Target, a bacterial guanylate kinase: MQLSQLSFDVLHPQPLILVISGTSGIGKDAVIKGMKSRNLPMHFVITATSRPPRADEKDGVDYFFYSRKEFERRIANGEFIEHALVYQDYKGIPRAQVEEALKCGQDVILKLDVQGAATIRRLYPQAILVFLVPNTVEEWYDRLCDRGSETPESLKIRVDTAIREVAQIDMFDYVVLNAQDRLEKAVDDILDILRVEHMSVHHRKIL

Starting design, a 69-residue minibinder: MSNKEYYKEELIREIFKIFVKAYRENGGLGYESFEDFLEAFRKKLEEQGFDEDFIDELISEEYYEYYYR

Computed backbone of the complex, before any changes:
Amino acid sequence: MQLSQLSFDVLHPQPLILVISGTSGIGKDAVIKGMKSRNLPMHFVITATSRPPRADEKDGVDYFFYSRKEFERRIANGEFIEHALVYQDYKGIPRAQVEEALKCGQDVILKLDVQGAATIRRLYPQAILVFLVPNTVEEWYDRLCDRGSETPESLKIRVDTAIREVAQIDMFDYVVLNAQDRLEKAVDDILDILRVEHMSVHHRKIL
Amino acid sequence: MSNKEYYKEELIREIFKIFVKAYRENGGLGYESFEDFLEAFRKKLEEQGFDEDFIDELISEEYYEYYYR
């Protein structure tokens, strides 16, 4: 047996839930993609949505795409831990994915807006909530404004939303900088949080 | 002041700079005056429960920077 094949997985008796959140447009998808490229034994939850897929999206990979009627049926059957109406489309966290991964001893990674993170805090009080912040104001402005097409009313709504999201930072456990030119650093920081939390003598009990 | 309060206030200061920039670049965002714009922003912060002294300081600083800089 080579020493490089030894791992601390034997020393991780309980799985963790980690939520990646932050203000709208902060680059949560890029962080998730970076984490996936590390090929670590963790479960990235695939969110369900009722909006149609974009040209570059695949069902069961980027999202589970349901019609509104099918989504509503699944809500009635209790298939979501959390669901919300975002604009005119549903979004939801499939219960089976989270519960099955936890039972298998896998860490669970969720990508959620602040509203979804609040729901996870209520349902899993010891989940780890991470708030991504931008490196500079200009980066954030560019992401908020999605240039050239914003109306004054749209800009006001985006600013109002950002204020509400920042006001919720109190419920989060960690702030992680997501600089546009240092994505790997943000990924490393999140993975370090998980690694350190697994070393804590005050382990979080998810179940 | 806690780390959580520090992060919130610093991020709000940056959001405000963004919003003032947007005001100048987009024809006042439909507000009739800069004072109306400031009052709208103050109201948003009050609705979210931010500290009154922080709000007063922030609004006062930006009022004078806008008119006297």

The site is largely helical. Target residues Trp140, Val159, Ile163 and Val166 form a hydrophobic surface, bordered by Val133, Val137, Tyr141 and Val175 and by the charged Lys156, Asp160, Arg164 and Asp170. The binder lays helix 1 along it, while a loop and helix 2 cover the side around Lys156 and Ile163.

All structures and binding effects here are computed, not measured. Each variant is compared with the template, the best design so far. Positions up to 69, including every substitution, are the binder's; three-digit positions are the target's.

## Variant 1: Ile15Leu + Phe37Leu

Ile15, in helix 1, rests against the target's Trp140, Ala162 and Ile163; Phe37, in helix 2, has no lasting target contact. The predicted effect is positive, and this variant becomes the template. Leu15 keeps those partners and adds Val159, and the binder's Leu11 picks up Pro134. Leucine branches farther from the backbone and may fit this surface better, though Leu37, still off the interface, could contribute indirectly.

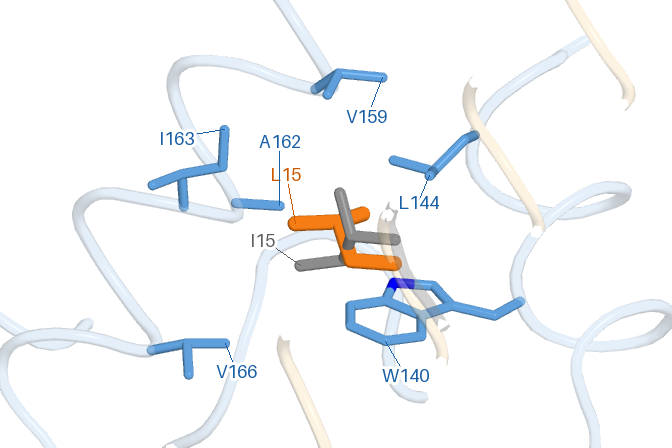
Ile15Leu beside Trp140, Val159, Ala162 and Ile163, with the old side chain gray, the new one orange and target residues blue. Throughout, dashed lines are the polar contacts of just the one model drawn; the discussion ignores those that don't recur across predictions.

## Variant 2: Tyr7Arg + Arg24Lys

Tyr7 lies against Val175 on a target strand, while Arg24, later in helix 1, makes no steady contact. The predicted effect is strongly negative. Arg7 only grazes Val175, Lys24 stays clear of the target, and Leu11 loses Pro134. A charged group is probably a poor cover for this hydrophobic edge.

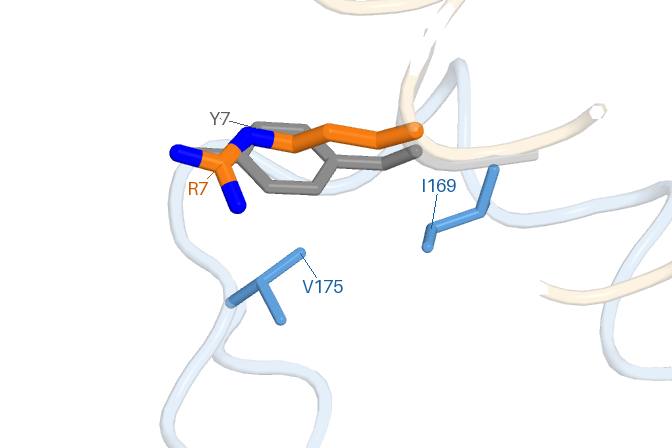
Tyr7Arg with the target's Ile169 and Val175.

## Variant 3: Lys8Phe + Leu11Met

In helix 1, Lys8 runs past Ala167 and Ile169 to a salt bridge with Asp170, and Leu11 nestles among Val133, Pro134, Trp140 and Val166. Together the substitutions have a large negative predicted effect. The binder has no reliable placement, so new contacts cannot be read. A rigid ring at 8 or a more flexible chain at 11 could be responsible.

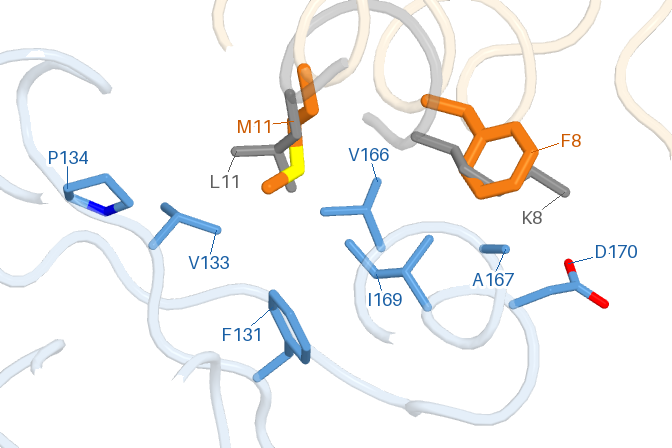
Leu11Met and Lys8Phe near the target's Val133, Pro134, Val166 and Asp170.

## Variant 4: Ile12Lys + Phe41Leu

Ile12 and Phe41 meet the target's Ile163 from different helices, and Ile12 also touches Val166. The predicted effect is sharply negative, and the modelled pose is uncertain. Burying a lysine against these aliphatic residues is the likely cost, although shrinking Phe41 may also loosen the packing.

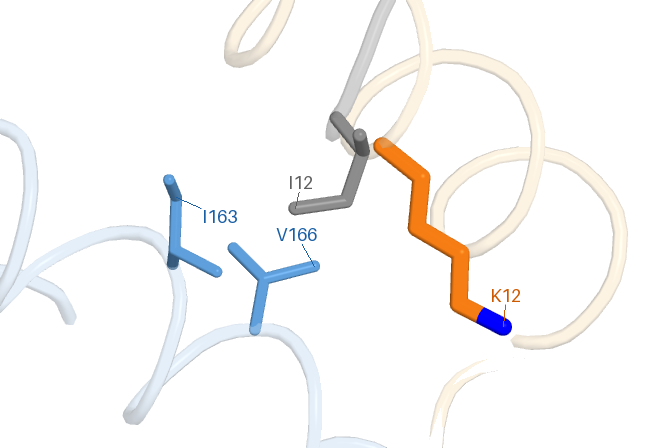
Ile12Lys with the target's Ile163 and Val166.

## Variant 5: Lys8Leu + Glu25Thr

Lys8 pairs with Asp170, and Glu25, toward the other end of helix 1, hydrogen-bonds to Tyr141. The result is a strongly negative predicted effect, with no dependable pose. Leucine cannot form the salt bridge and threonine may be too short for Tyr141, so either end could be at fault.

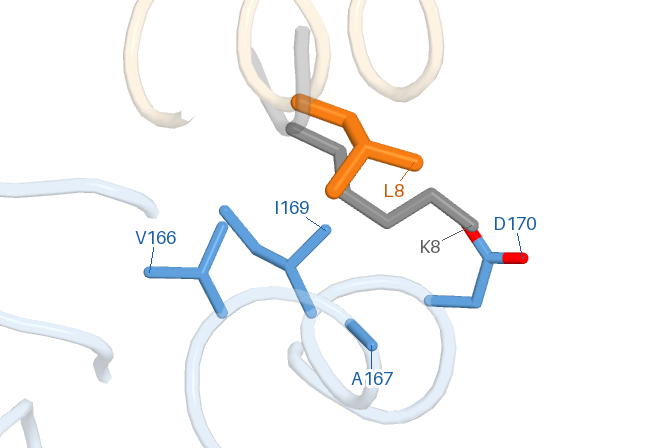
Lys8Leu near the target's Val166, Ala167, Ile169 and Asp170.

## Variant 6: Tyr7Val + Phe19Trp

Tyr7 covers Val175, and Phe19, in helix 1, leans on Val159. The predicted effect is neutral, so the template stays. Val7 touches Ile169 instead, while Trp19 keeps Val159 and extends to Lys156. Both positions seem to allow another hydrophobic shape, unless a gain masks a loss.

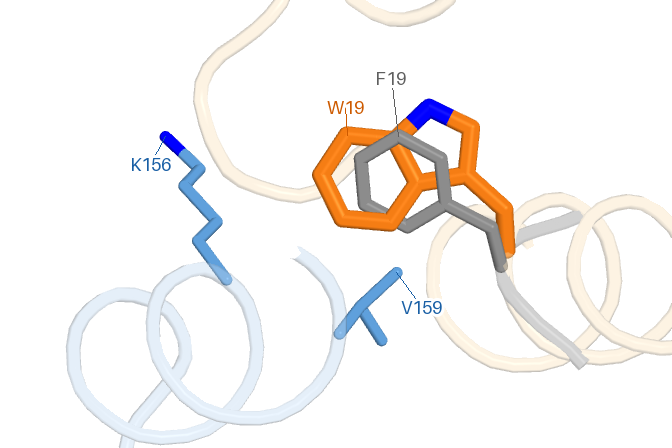
Trp replacing Phe19 beside the target's Lys156 and Val159.

## Variant 7: Lys8Ala + Ala22Trp

Lys8 holds the Asp170 salt bridge; Ala22, in helix 1, just brushes Tyr141 and Leu155. On balance the predicted effect is neutral. Ala8 makes little contact, but the binder's Lys4 now pairs with Asp170, and Trp22 spreads over Tyr141, Leu144, Cys145, Leu155, Arg158 and Val159. Lys8 is therefore dispensable in this setting, perhaps because these gains compensate.

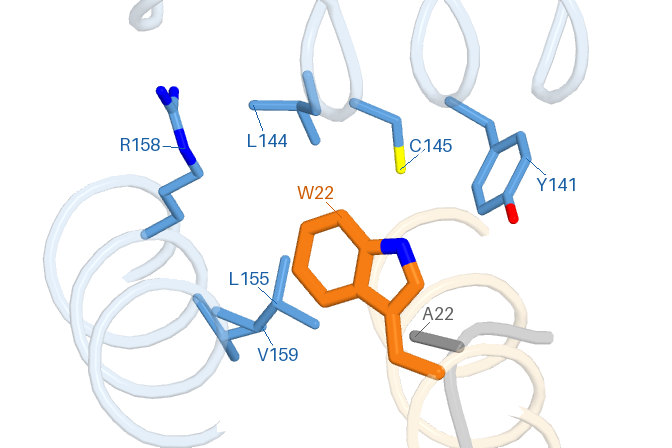
Ala22Trp among the target's Tyr141, Leu144, Cys145, Leu155, Arg158 and Val159.

## Variant 8: Lys8Tyr + Ala22Asp

The same positions change: Lys8 by Asp170, and Ala22 by Tyr141 and Leu155. Here the predicted effect is strongly negative. Tyr8 hydrogen-bonds to Asp170 and Asp22 to Tyr141, but Leu11 loses Val133 and Pro134, and Ile12 loses Ile163. The new polar bonds appear to come at the expense of central packing, possibly because the ring displaces helix 1 or the carboxylate suits its nonpolar surroundings poorly.

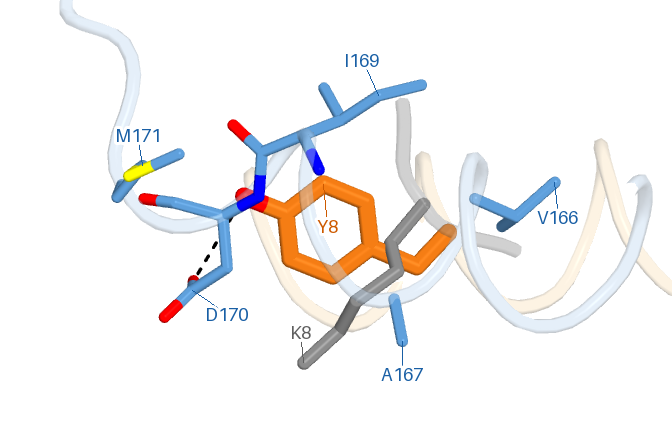
Lys8Tyr with the target's Val166, Ala167, Ile169, Asp170 and Met171.

## Variant 9: Lys8Arg + Ala22Tyr

These substitutions replace the lysine bridging to Asp170 and the alanine skimming Tyr141 and Leu155. Their predicted effect is negative. Arg8 preserves the salt bridge and Tyr22 lies against Tyr141, Cys145 and Leu155, while the binder's Lys17 leaves Val137. The contacts do not readily explain the decline, but keeping the charge pair is evidently not enough.

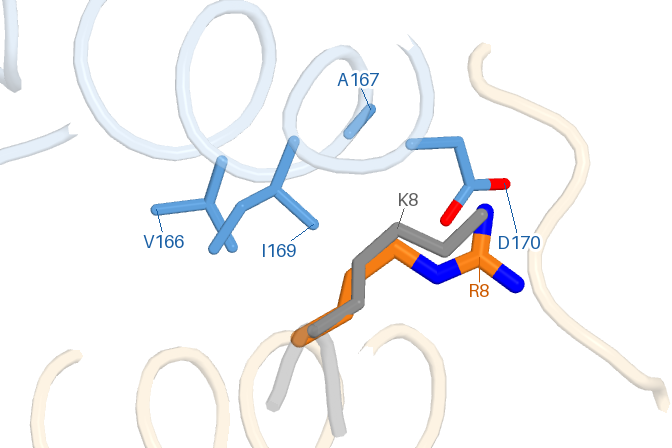
Lys8Arg beside the target's Val166, Ala167, Ile169 and Asp170.

## Variant 10: Glu14Asn + Leu45Tyr

Glu14, in helix 1, lies over Val137 and Trp140, and Leu45, in helix 2, lightly touches Ile163. A negative predicted effect follows. Asn14 keeps the same partners and Tyr45 presses on Ile163, but Phe41 loses Ile163 and Leu15 loses Val159. The larger ring may crowd out existing packing, though the asparagine cannot be excluded.

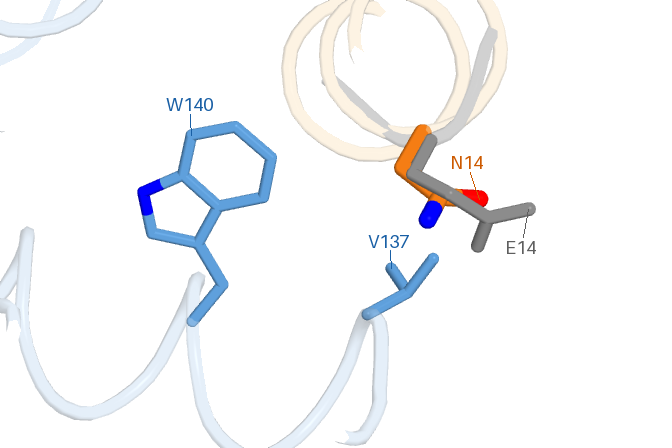
Glu14Asn with the target's Val137 and Trp140.

## Variant 11: Leu15Ile + Phe19Arg

Leu15 sits against Trp140, Val159, Ala162 and Ile163, with Phe19 sharing Val159. The predicted effect is negative by a wide margin. Ile15 trades Val159 for Val166, and Arg19 still touches Val159 while forming a salt bridge with Asp160. That bridge probably cannot repay the loss of hydrophobic cover on Val159 from both positions.

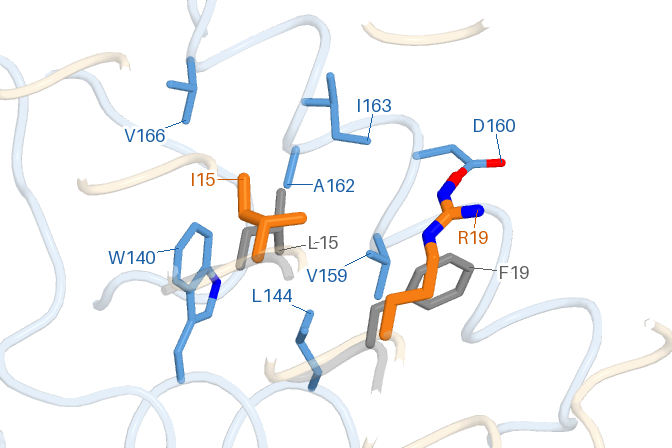
Leu15Ile and Phe19Arg near the target's Trp140, Val159, Asp160 and Ile163.

## Variant 12: Lys8Phe + Glu25Asp

Lys8 and Glu25 make polar links to Asp170 and Tyr141, respectively. The predicted effect is heavily negative, and the binder's position cannot be modelled with confidence. Phe8 has now given this result with different partners, which suggests the ring is the problem, although the shorter Asp25 may add to it.

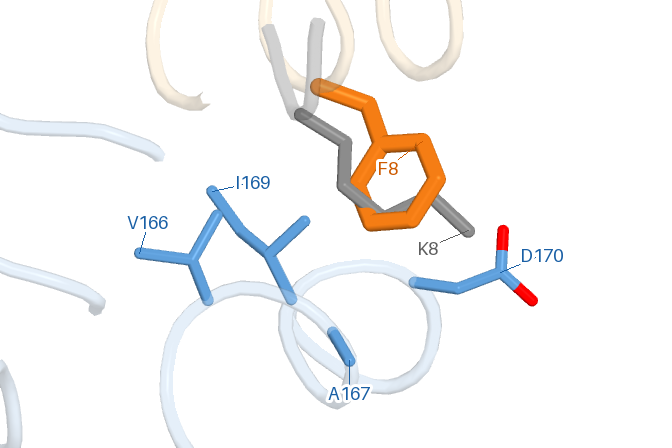
Lys8Phe near the target's Val166, Ala167, Ile169 and Asp170.

## Variant 13: Phe19Tyr + Phe41Tyr

Phe19 contacts Val159 from helix 1, and Phe41 contacts Ile163 from helix 2. Adding a hydroxyl to each has a negligible predicted effect, and the template is unchanged. Both rings keep their partners, and Tyr19 also reaches Lys156. Neither hydroxyl bonds to the target, so the rings presumably do the work.

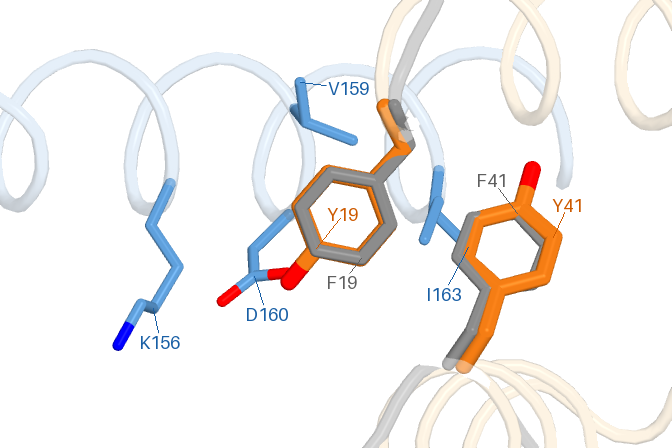
Phe19Tyr and Phe41Tyr with the target's Lys156, Val159, Asp160 and Ile163.

## Variant 14: Phe16Leu + Gln48Asn

Phe16, in helix 1, has no persistent target contact; Gln48, in helix 2, touches Arg164 and Ala167. The predicted effect is positive, making this the new template. Leu16 stays off the interface, Asn48 contacts Ile163 and Arg164, Phe41 gains Val159 and Leu45 settles onto Ile163. Either smaller side chain may let helix 2 sit closer, even though this brings the binder's Lys44 near the like-charged Arg164.

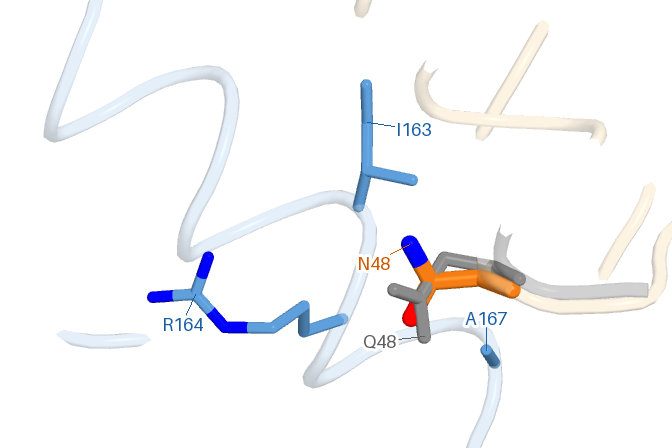
Gln48Asn beside the target's Ile163, Arg164 and Ala167.

## Variant 15: Lys4Ala + Glu14Met

Lys4, early in helix 1, touches Asp170 and hydrogen-bonds to its backbone; Glu14 lies on Val137 and Trp140. This pair has a positive predicted effect and is carried forward. Met14 extends the contact to Pro134 and Thr136, and its long nonpolar chain plausibly suits this patch better than glutamate or asparagine. Ala4 still touches Asp170 without the hydrogen bond, Lys8 gains one to the Ala167 backbone, and Lys44 is no longer close to Arg164. Either substitution may contribute.

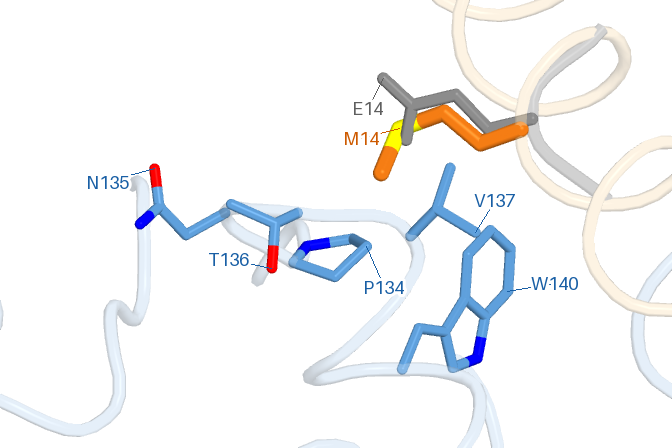
Glu14Met with the target's Pro134, Asn135, Thr136, Val137 and Trp140.

## Variant 16: Phe19Met + Ala22Gly

Phe19 now spans Lys156 and Val159, while Ala22 grazes Tyr141 and Leu155. The predicted effect is neutral, and neither substitution is kept. Met19 retains only Val159, Gly22 remains marginal, and the binder's Asn26 replaces Glu25 in hydrogen-bonding to Tyr141. Hydrophobic cover for Val159 seems to matter more than an aromatic ring.

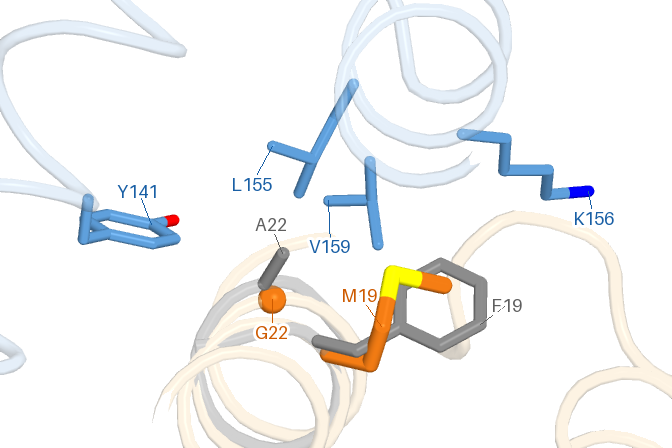
Phe19Met and Ala22Gly near the target's Tyr141, Leu155, Lys156 and Val159.

## Variant 17: Tyr7Val + Leu45His

Tyr7 rests on Val175 and Leu45 on Ile163. The predicted effect is large and negative. Val7 touches Ile169 and Val175, and His45 keeps Ile163, but Ile12 loses Ile163, Leu15 loses Val159 and Lys8 loses its backbone hydrogen bond. Since Val7 was tolerated on an earlier template, the polar ring at 45 is the likelier cause, echoing Tyr45.

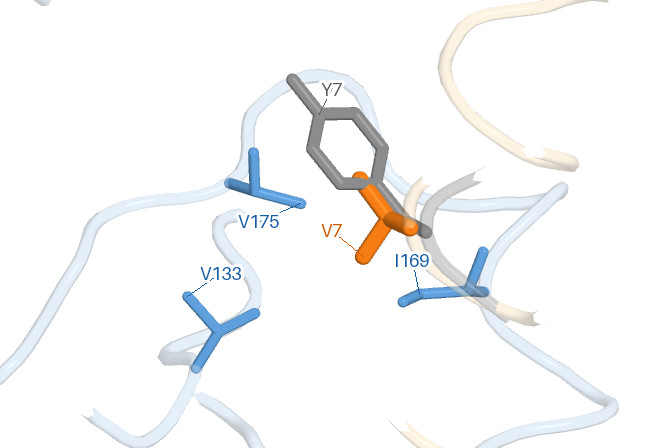
Tyr7Val with the target's Val133, Ile169 and Val175.

## Variant 18: Lys17Arg + Tyr31Phe

Lys17, in helix 1, touches Val137, and Tyr31, in the loop, lies against Lys156. The predicted effect is essentially nil, so the template stands. Both replacements keep their partners, although Lys8 loses its bond to the Ala167 backbone. These contacts probably need only a long side chain and a ring.

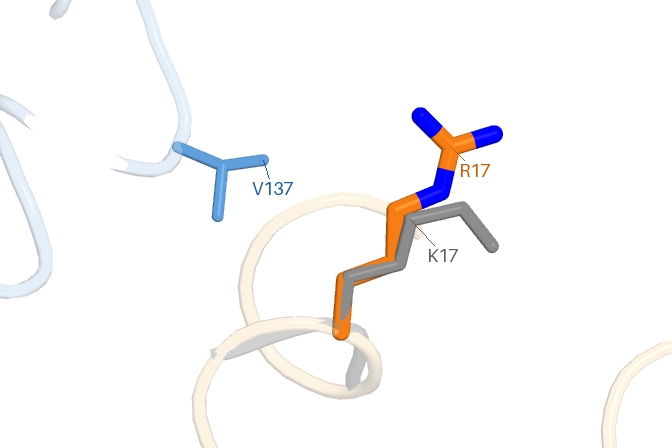
Lys17Arg beside the target's Val137.

## The design and the target's preferences

The best design is variant 15, which carries Lys4Ala + Glu14Met + Ile15Leu + Phe16Leu + Phe37Leu + Gln48Asn. Its predicted binding is far better than the starting design's, and its interface is modelled with confidence.

Final sequence: MSNAEYYKEELIRMLLKIFVKAYRENGGLGYESFEDLLEAFRKKLEENGFDEDFIDELISEEYYEYYYR

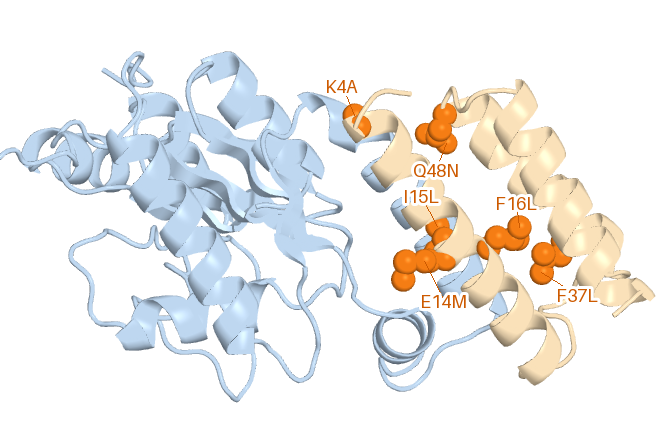
The final complex, with the target pale blue, the binder pale orange and side chains that differ from the start as orange spheres.

The predictions favor continuous hydrophobic cover of the target's Trp140, Val159, Ile163 and Val166, supplied by the binder's Leu11, Ile12 and Leu15 and extended toward Pro134 by Met14. Position 19 accepts aromatic residues or methionine, 41 accepts phenylalanine or tyrosine, and 7 is best left as tyrosine. Around Ile163, the preferred design has leucine at 45 and a short asparagine at 48. At the rim it keeps Lys8 by Asp170, Lys44 by Asp160 and Glu25 by Tyr141.

Because substitutions came in pairs, individual preferences remain inferences. The predictions argue against positive charge at 7, 12 or 19, bulky replacements at 8, aspartate at 22 and polar rings at 45. Above all, they disfavor gaining a hydrogen bond or salt bridge at the cost of the central hydrophobic packing.